Engineer: The surface in question is a mostly helical patch on an MGMT family protein from Propionibacteriaceae, and a nanobody covers it.

The target sequence is: MKAPTHQAPARPADVTVDLVLAAVDLVPEGRVVTYGDIAALVGTSARRVGTIMAQRGGEVSGWRVTNAQGGLPPHLLDLARKRWELEGIGWRDDRCLIRRHRADPLALAEAYDDLEH

The starting nanobody is: EVQLQASGGGLVQPGGSLRLSCAASGITLRIFIMSWYRQAPGKQREVVATILDGGSTKYQDSVEGRFTISRDMAKNTVYLQMNSLKPEDTAVYFCNAEAGWMSGTEYWGQGTQVTVSS

Predicted complex (target, then binder):
Amino acid sequence: MKAPTHQAPARPADVTVDLVLAAVDLVPEGRVVTYGDIAALVGTSARRVGTIMAQRGGEVSGWRVTNAQGGLPPHLLDLARKRWELEGIGWRDDRCLIRRHRADPLALAEAYDDLEH
Amino acid sequence: EVQLQASGGGLVQPGGSLRLSCAASGITLRIFIMSWYRQAPGKQREVVATILDGGSTKYQDSVEGRFTISRDMAKNTVYLQMNSLKPEDTAVYFCNAEAGWMSGTEYWGQGTQVTVSS
Repeated sequence: MKAPTHQAPARPADVTVDLVLAAVDLVPEGRVVTYGDIAALVGTSARRVGTIMAQRGGEVSGWRVTNAQGGLPPHLLDLARKRWELEGIGWRDDRCLIRRHRADPLALAEAYDDLEH
Repeated sequence: EVQLQASGGGLVQPGGSLRLSCAASGITLRIFIMSWYRQAPGKQREVVATILDGGSTKYQDSVEGRFTISRDMAKNTVYLQMNSLKPEDTAVYFCNAEAGWMSGTEYWGQGTQVTVSS
């Protein structure tokens, strides 16, 4: 049992999954974020986001959420490249060009805060 | 089960207009790529218009400026507004949904005939 901290209490696991999926849907066409970016919005870990995306990323715009280097699991690469090409997201080899296409963190945070209300 | 129901075809004179509809059931259009294809007699099926899950549209060069793909999320329906129709547009038109981006699964509606003749 983790000791209480100054942080808000942890949310139930199913609520965290719903919030991650909702946050991913806020990422605009043509833009990408990292697992860490989503984790910071939701208040969870990048590892947790990666697990959720592996299981449920097909329900949302999962091709817009990558590791810090712009990569996705190899078996999803061809499918993600199709979406990247259609949306004008640049890519090289097995990675999207995340520095060029990263979603605006302020705009994303504002959109996420509106969901909470 | 996913079903796509296309309708709205018919016979029109050159320069006329038609609006095709593709009603979807068993899916939510939010993350699907939706397309209209057409197939003229003796030709291969070709993509005419595509609407991405974010709402951006893409068109075959020969129809750009004349055709408009759109969707109504509340009705779960995709449309193809076809203006300034030409005899070359005569074909059976099909709607297509690519769903579950991780699987790449495609669904096809039945065709609707469009005939442009004087």

Analyst: All structures and binding effects here are predictions; none of these binders has been made or tested. Numbering runs sequentially along each chain, with no antibody scheme. Each step is compared with the template, the best design so far.

Engineer: Does the D53G variant represent an improvement in binding to the target?

Analyst: No, a predicted regression. The binder's Asp53, in CDR2, rests against the target's Trp63 and forms a salt bridge with Arg64, though it lies near the like-charged Glu87. With glycine, no reliable pose emerges. Losing the side chain and loosening the loop may both contribute.

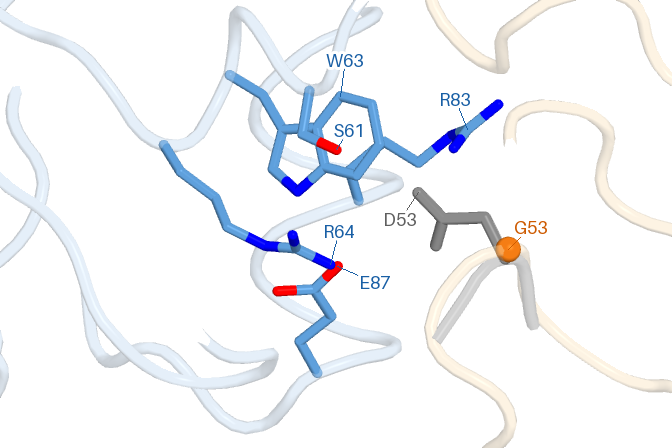
D53G is overlaid on the template's pose near target Trp63, Arg64 and Glu87, with the old side chain gray, the new residue orange and the target blue. These views use one predicted model apiece and draw its polar contacts as dashes; the text goes by what most predictions agree on, which may be fewer bonds.

Engineer: Could you help me understand how I33F, G100S and G104S together affect recognition?

Analyst: Predicted recognition is essentially the same. In CDR1, Ile33 touches the target's Arg83, and phenylalanine also reaches Trp63 and Leu86. The CDR3 serines, like the glycines before them, only graze target Gly58 and Leu79. Other contacts come and go, including a lost Asp53 salt bridge, so gains and losses may cancel. The template stays.

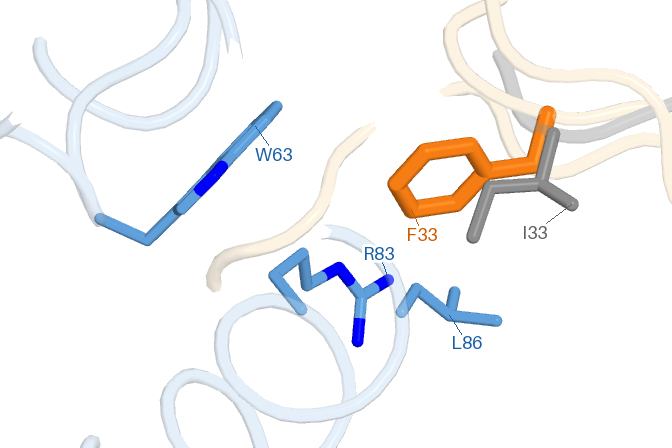
I33F is shown with target Trp63, Arg83 and Leu86.

Engineer: What would you expect I33M to do to binding strength?

Analyst: Probably strengthen it greatly. The side chain trades the target's Arg83 for Leu86, a good partner for flexible, nonpolar methionine. The binder's Phe32 settles against target Val60 and Trp63, and its Glu98 gains a salt bridge to Arg83, while Asp53 loses its pairing with Arg64 and its proximity to Glu87. Similar shifts accompanied the previous step, so they explain the gain only partly. This becomes the template.

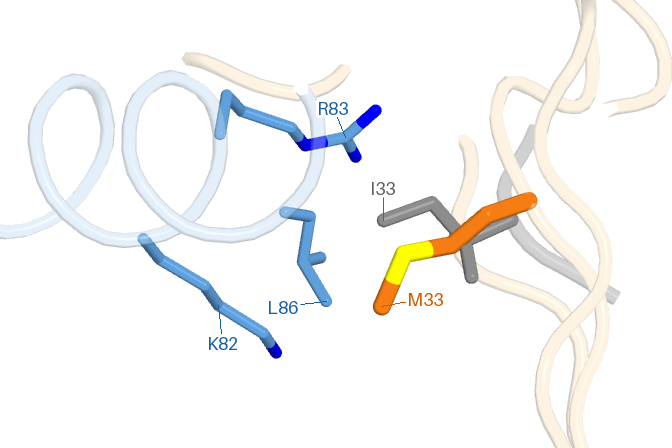
I33M is shown with target Lys82, Arg83 and Leu86.

Engineer: Before I put W101F on the order sheet, does it hurt binding?

Analyst: Yes, predicted binding suffers badly. The binder's Trp101, in CDR3, lies against the target's Gly58, Gly62, Trp63, Leu79 and Ala80, and hydrogen-bonds to the backbone of Gly57 and Val60. Phenylalanine is smaller and lacks the ring NH, which may be why the variant finds no dependable pose.

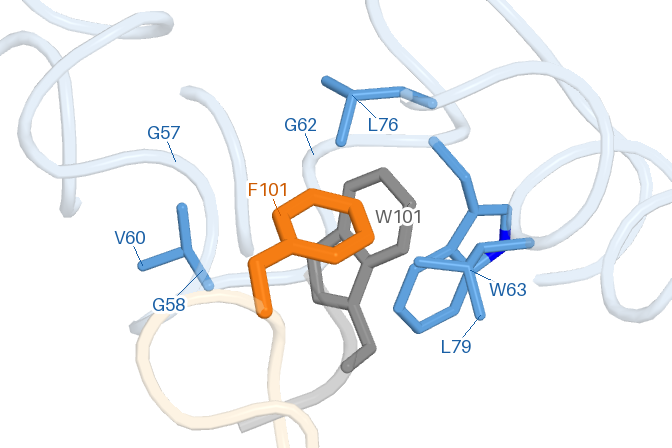
W101F is overlaid on the template's pose among target Gly57, Val60, Trp63 and Leu79.

Engineer: Would M33I, W101F and M102A make a stronger or weaker candidate?

Analyst: Much weaker, the prediction suggests, with no convincing placement. Besides Trp101, this replaces Met33, which touches the target's Leu86, and Met102, which covers its Gly57, Gly58 and Leu76. W101F alone already costs heavily, so we learn little about the other swaps.

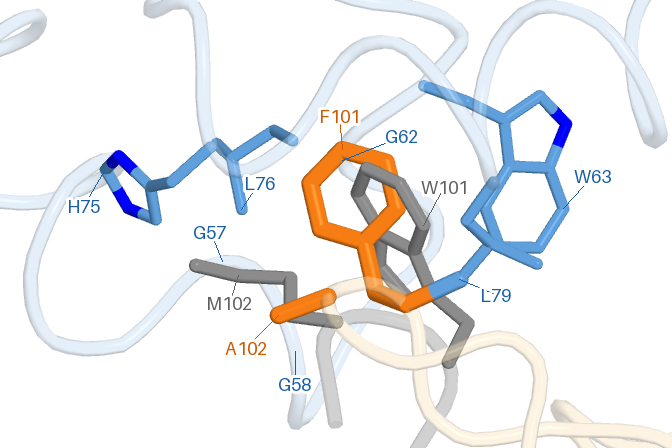
W101F and M102A are shown with target Gly57, Gly58, Trp63 and Leu76.

Engineer: Is the variant with S56P, E98S and G100L an improvement?

Analyst: No, a large predicted regression, and the pose is uncertain. The binder gives up Ser56's hydrogen bond to target Glu29 and Glu98's salt bridges to Lys82 and Arg83. Leucine also adds bulk where Gly100 skims target Gly58. Any of these could be responsible.

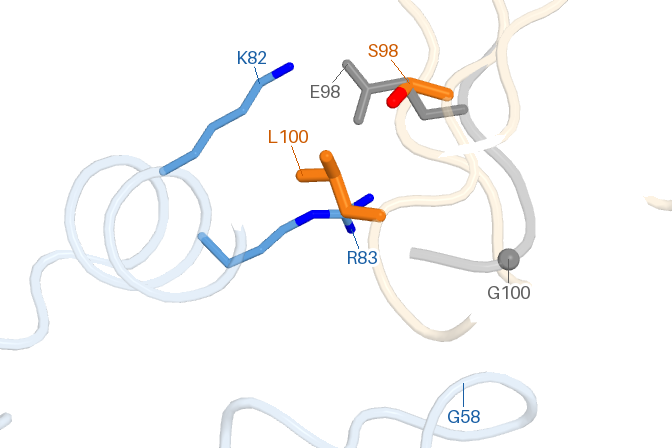
G100L and E98S are overlaid on the template's pose near target Gly58, Lys82 and Arg83.

Engineer: What is the effect of E106Q on recognition?

Analyst: It looks essentially unchanged in the model. The binder's Glu106, in CDR3, has no lasting contact, and glutamine merely brushes target Lys82, so this charge seems unimportant. Binder Asp53 regains its salt bridge to Arg64, along with its unfavorable neighbor Glu87. We keep the template.

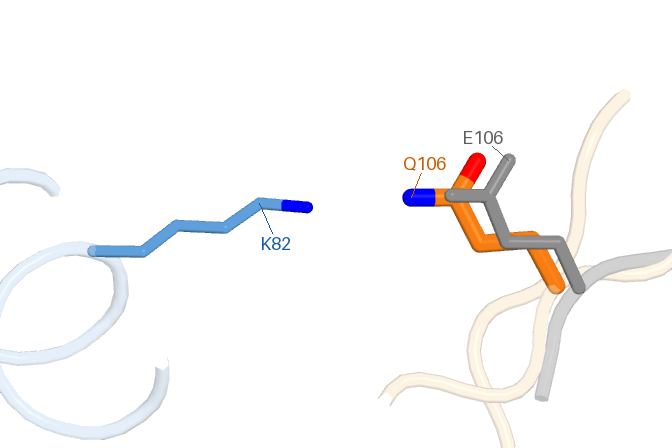
E106Q is shown with target Lys82.

Engineer: What would L52F, E98K and G104N do to binding strength, if anything?

Analyst: Probably weaken it sharply; no trustworthy pose is predicted. The binder's Leu52 sits against target Glu29 and Leu86, while Gly104 just grazes Leu79, and both grow larger. Lysine at 98 would face the target's positive Lys82 and Arg83. Repulsion is plausible, but this combination cannot isolate it.

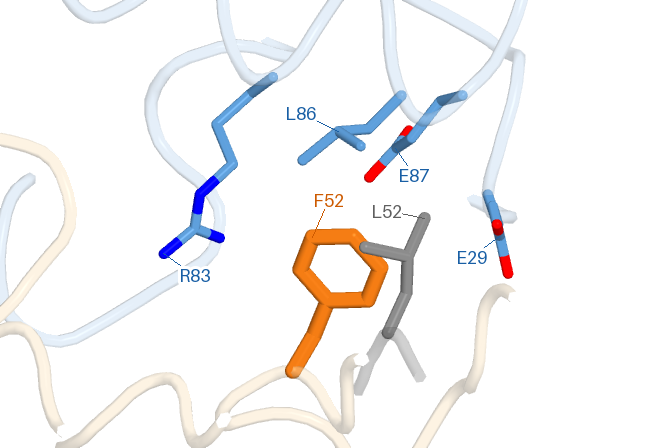
L52F is shown with target Glu29, Arg83, Leu86 and Glu87.

Engineer: Before I order L52F, G54I and E98G together, do they hurt binding?

Analyst: Yes, severely by prediction, again without a settled pose. The binder's CDR2 gains bulk at both 52 and 54 beside target Glu29, which Gly54 only skims, and Glu98's salt bridges are removed. Crowding and lost charge pairing cannot be separated here.

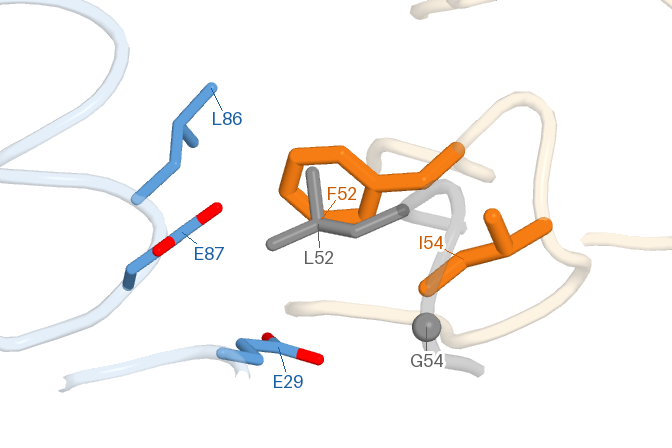
L52F and G54I are shown with target Glu29, Leu86 and Glu87.

Engineer: Would L52N alone be a stronger or weaker candidate?

Analyst: Far weaker, it seems from the model. Asparagine keeps leucine's contact with target Leu86 and turns the Glu29 contact into a hydrogen bond. However, binder Phe32 leaves Val60 and Trp63, and Glu98 loses Arg83. Those wider losses may outweigh the new bond.

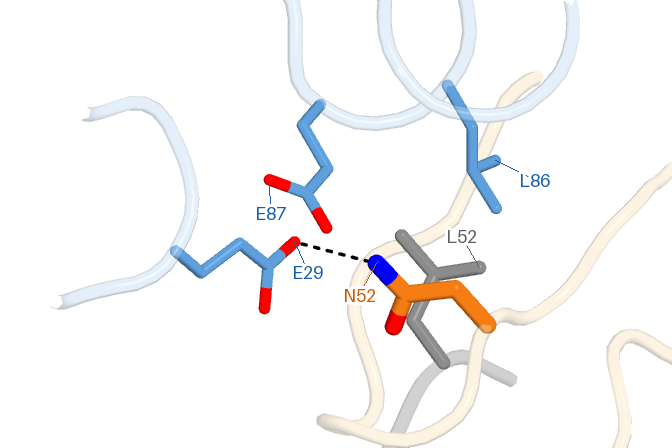
L52N is shown with target Glu29, Leu86 and Glu87.

Engineer: Does M33D represent an improvement?

Analyst: No, a major predicted regression, with no credible pose. The binder's Met33 leans on target Leu86, and placing a short, charged group against that greasy side chain is probably costly, even with Lys82 and Arg83 nearby.

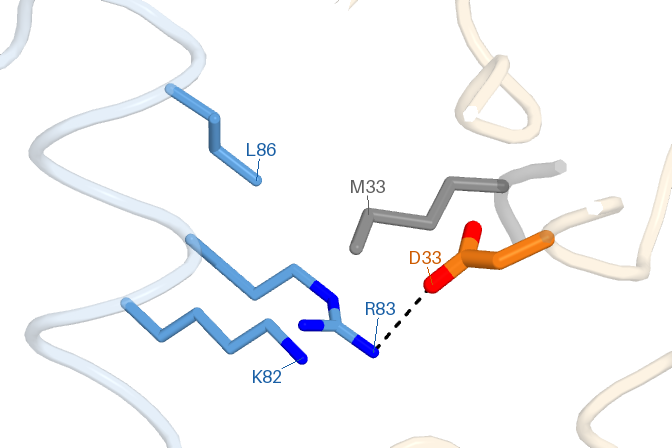
M33D is shown with target Lys82, Arg83 and Leu86.

Engineer: How do L29S, M33I and L52S together affect recognition?

Analyst: Predicted recognition improves. The binder's position 29, in CDR1, has no steady contact before or after. Ile33 touches target Arg83 as well as Leu86, and Ser52 keeps Leu86 while hydrogen-bonding to Glu29. Binder Thr50 now reaches Leu86 and Gly54's backbone bonds to Glu29, although Asp53 also nears that like charge.

Serine may let CDR2 sit closer than asparagine does, but no single swap can take the credit. All three enter the template, including the isoleucine that methionine outperformed in the starting design.

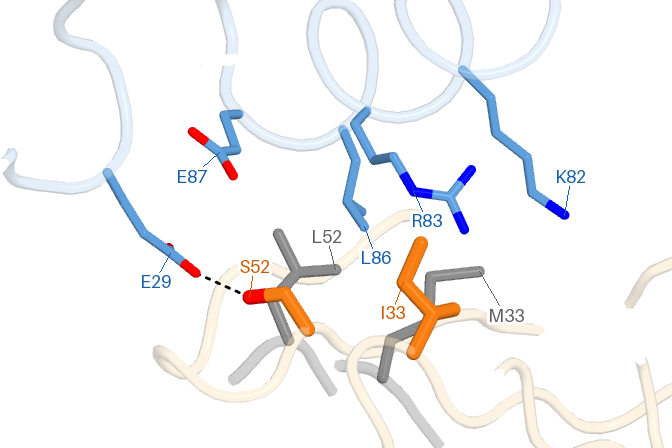
M33I and L52S are shown with target Glu29, Arg83 and Leu86.

Engineer: What would you expect S52W to do to binding?

Analyst: Probably weaken it a great deal. Tryptophan still touches target Leu86 but loses serine's hydrogen bond to Glu29. The binder's Thr50 and Gly54 contacts also vanish, suggesting that the large ring pushes CDR2 away.

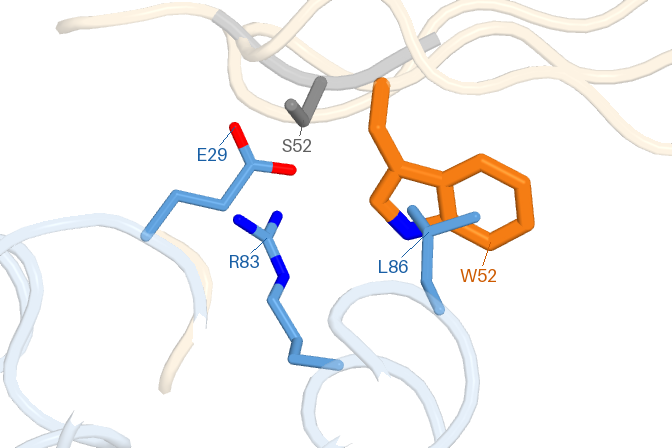
S52W is shown with target Glu29, Arg83 and Leu86.

Engineer: Before G55S goes on the order sheet, does it hurt binding?

Analyst: No, it is predicted to help. The binder's Gly55, in CDR2, hardly meets target Glu29, whereas serine hydrogen-bonds to it through both backbone and side chain. Gly54's backbone bond is lost, but a small hydroxyl donor suits a carboxylate and seems to repay that. Ser55 joins the template.

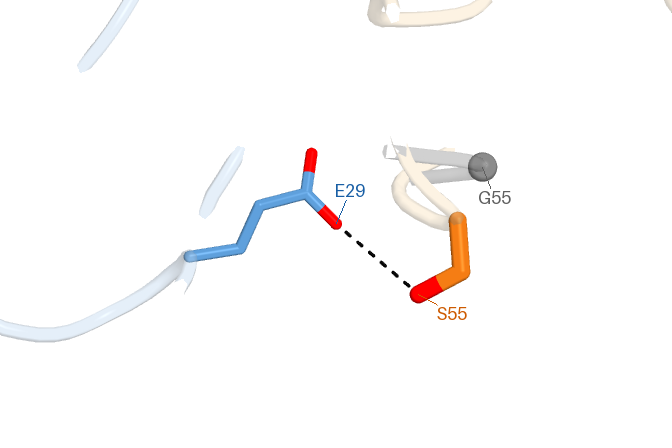
G55S is shown with target Glu29.

Engineer: Would T50S be a stronger or weaker candidate?

Analyst: Neither; it is modelled as equivalent. The binder's Thr50, in CDR2, rests on target Leu86, and serine, lacking the methyl group, only brushes it. That contact apparently adds little, and the template stands.

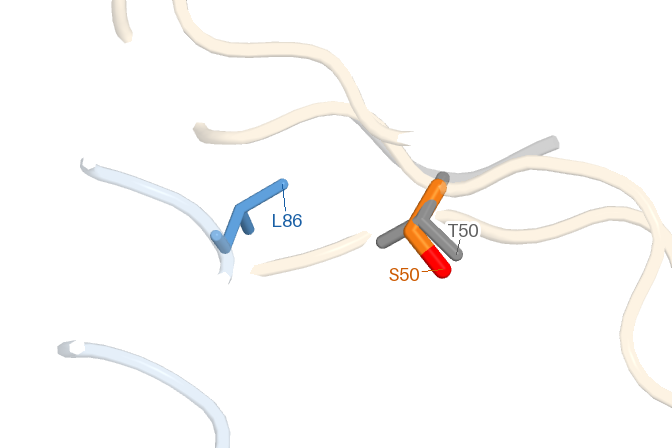
T50S is shown with target Leu86.

Engineer: Is T50D an improvement?

Analyst: No; predicted binding is neither better nor worse. Aspartate also reduces the contact with target Leu86 to a graze. Unlike binder position 33, this one tolerates the charge, perhaps because it is more peripheral. Thr50 stays.

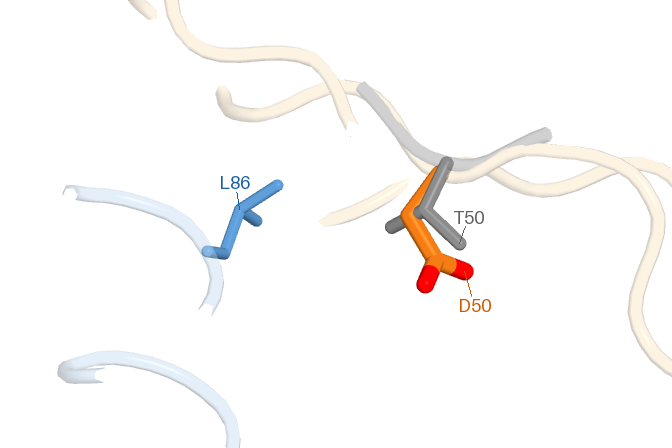
T50D is shown with target Leu86.

Engineer: Which design comes out best overall?

Analyst: The one differing from the start by L29S, L52S and G55S. It is predicted to bind far better, with a confidently modelled interface.

Its sequence is: EVQLQASGGGLVQPGGSLRLSCAASGITSRIFIMSWYRQAPGKQREVVATISDGSSTKYQDSVEGRFTISRDMAKNTVYLQMNSLKPEDTAVYFCNAEAGWMSGTEYWGQGTQVTVSS

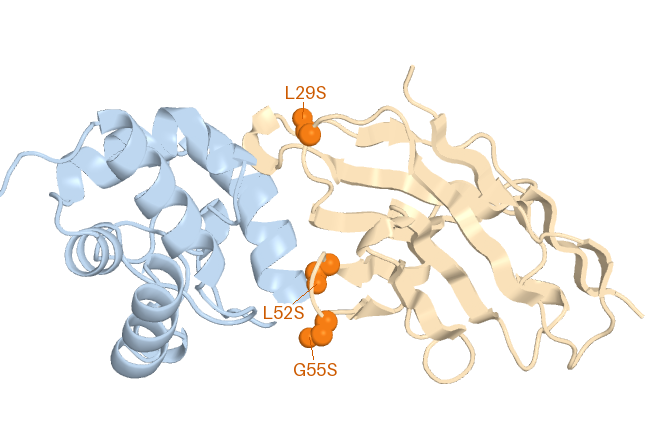
The final complex has the target in pale blue, the binder in pale orange and the side chains that differ from the start as orange spheres.

Engineer: So what does this target want from a binder?

Analyst: The predictions favor tryptophan at binder position 101, filling the site around target Gly57, Val60, Trp63 and Leu79 and bonding to its backbone. They favor a nonpolar residue at 33 against Leu86, with methionine or isoleucine depending on context, and small hydrogen-bond donors around Glu29, as Ser52, Ser55 and Ser56 provide.

The best design also uses Glu98 against target Lys82 and Arg83, Arg30 against Asp25, Lys58 against Glu85, and Phe32 and Met102 for nonpolar contact, though none of these is varied alone. Binder positions 50 and 106 tolerate the swaps tried. The predictions argue against phenylalanine at 101, aspartate at 33, glycine at 53, and asparagine or a bulky ring at 52.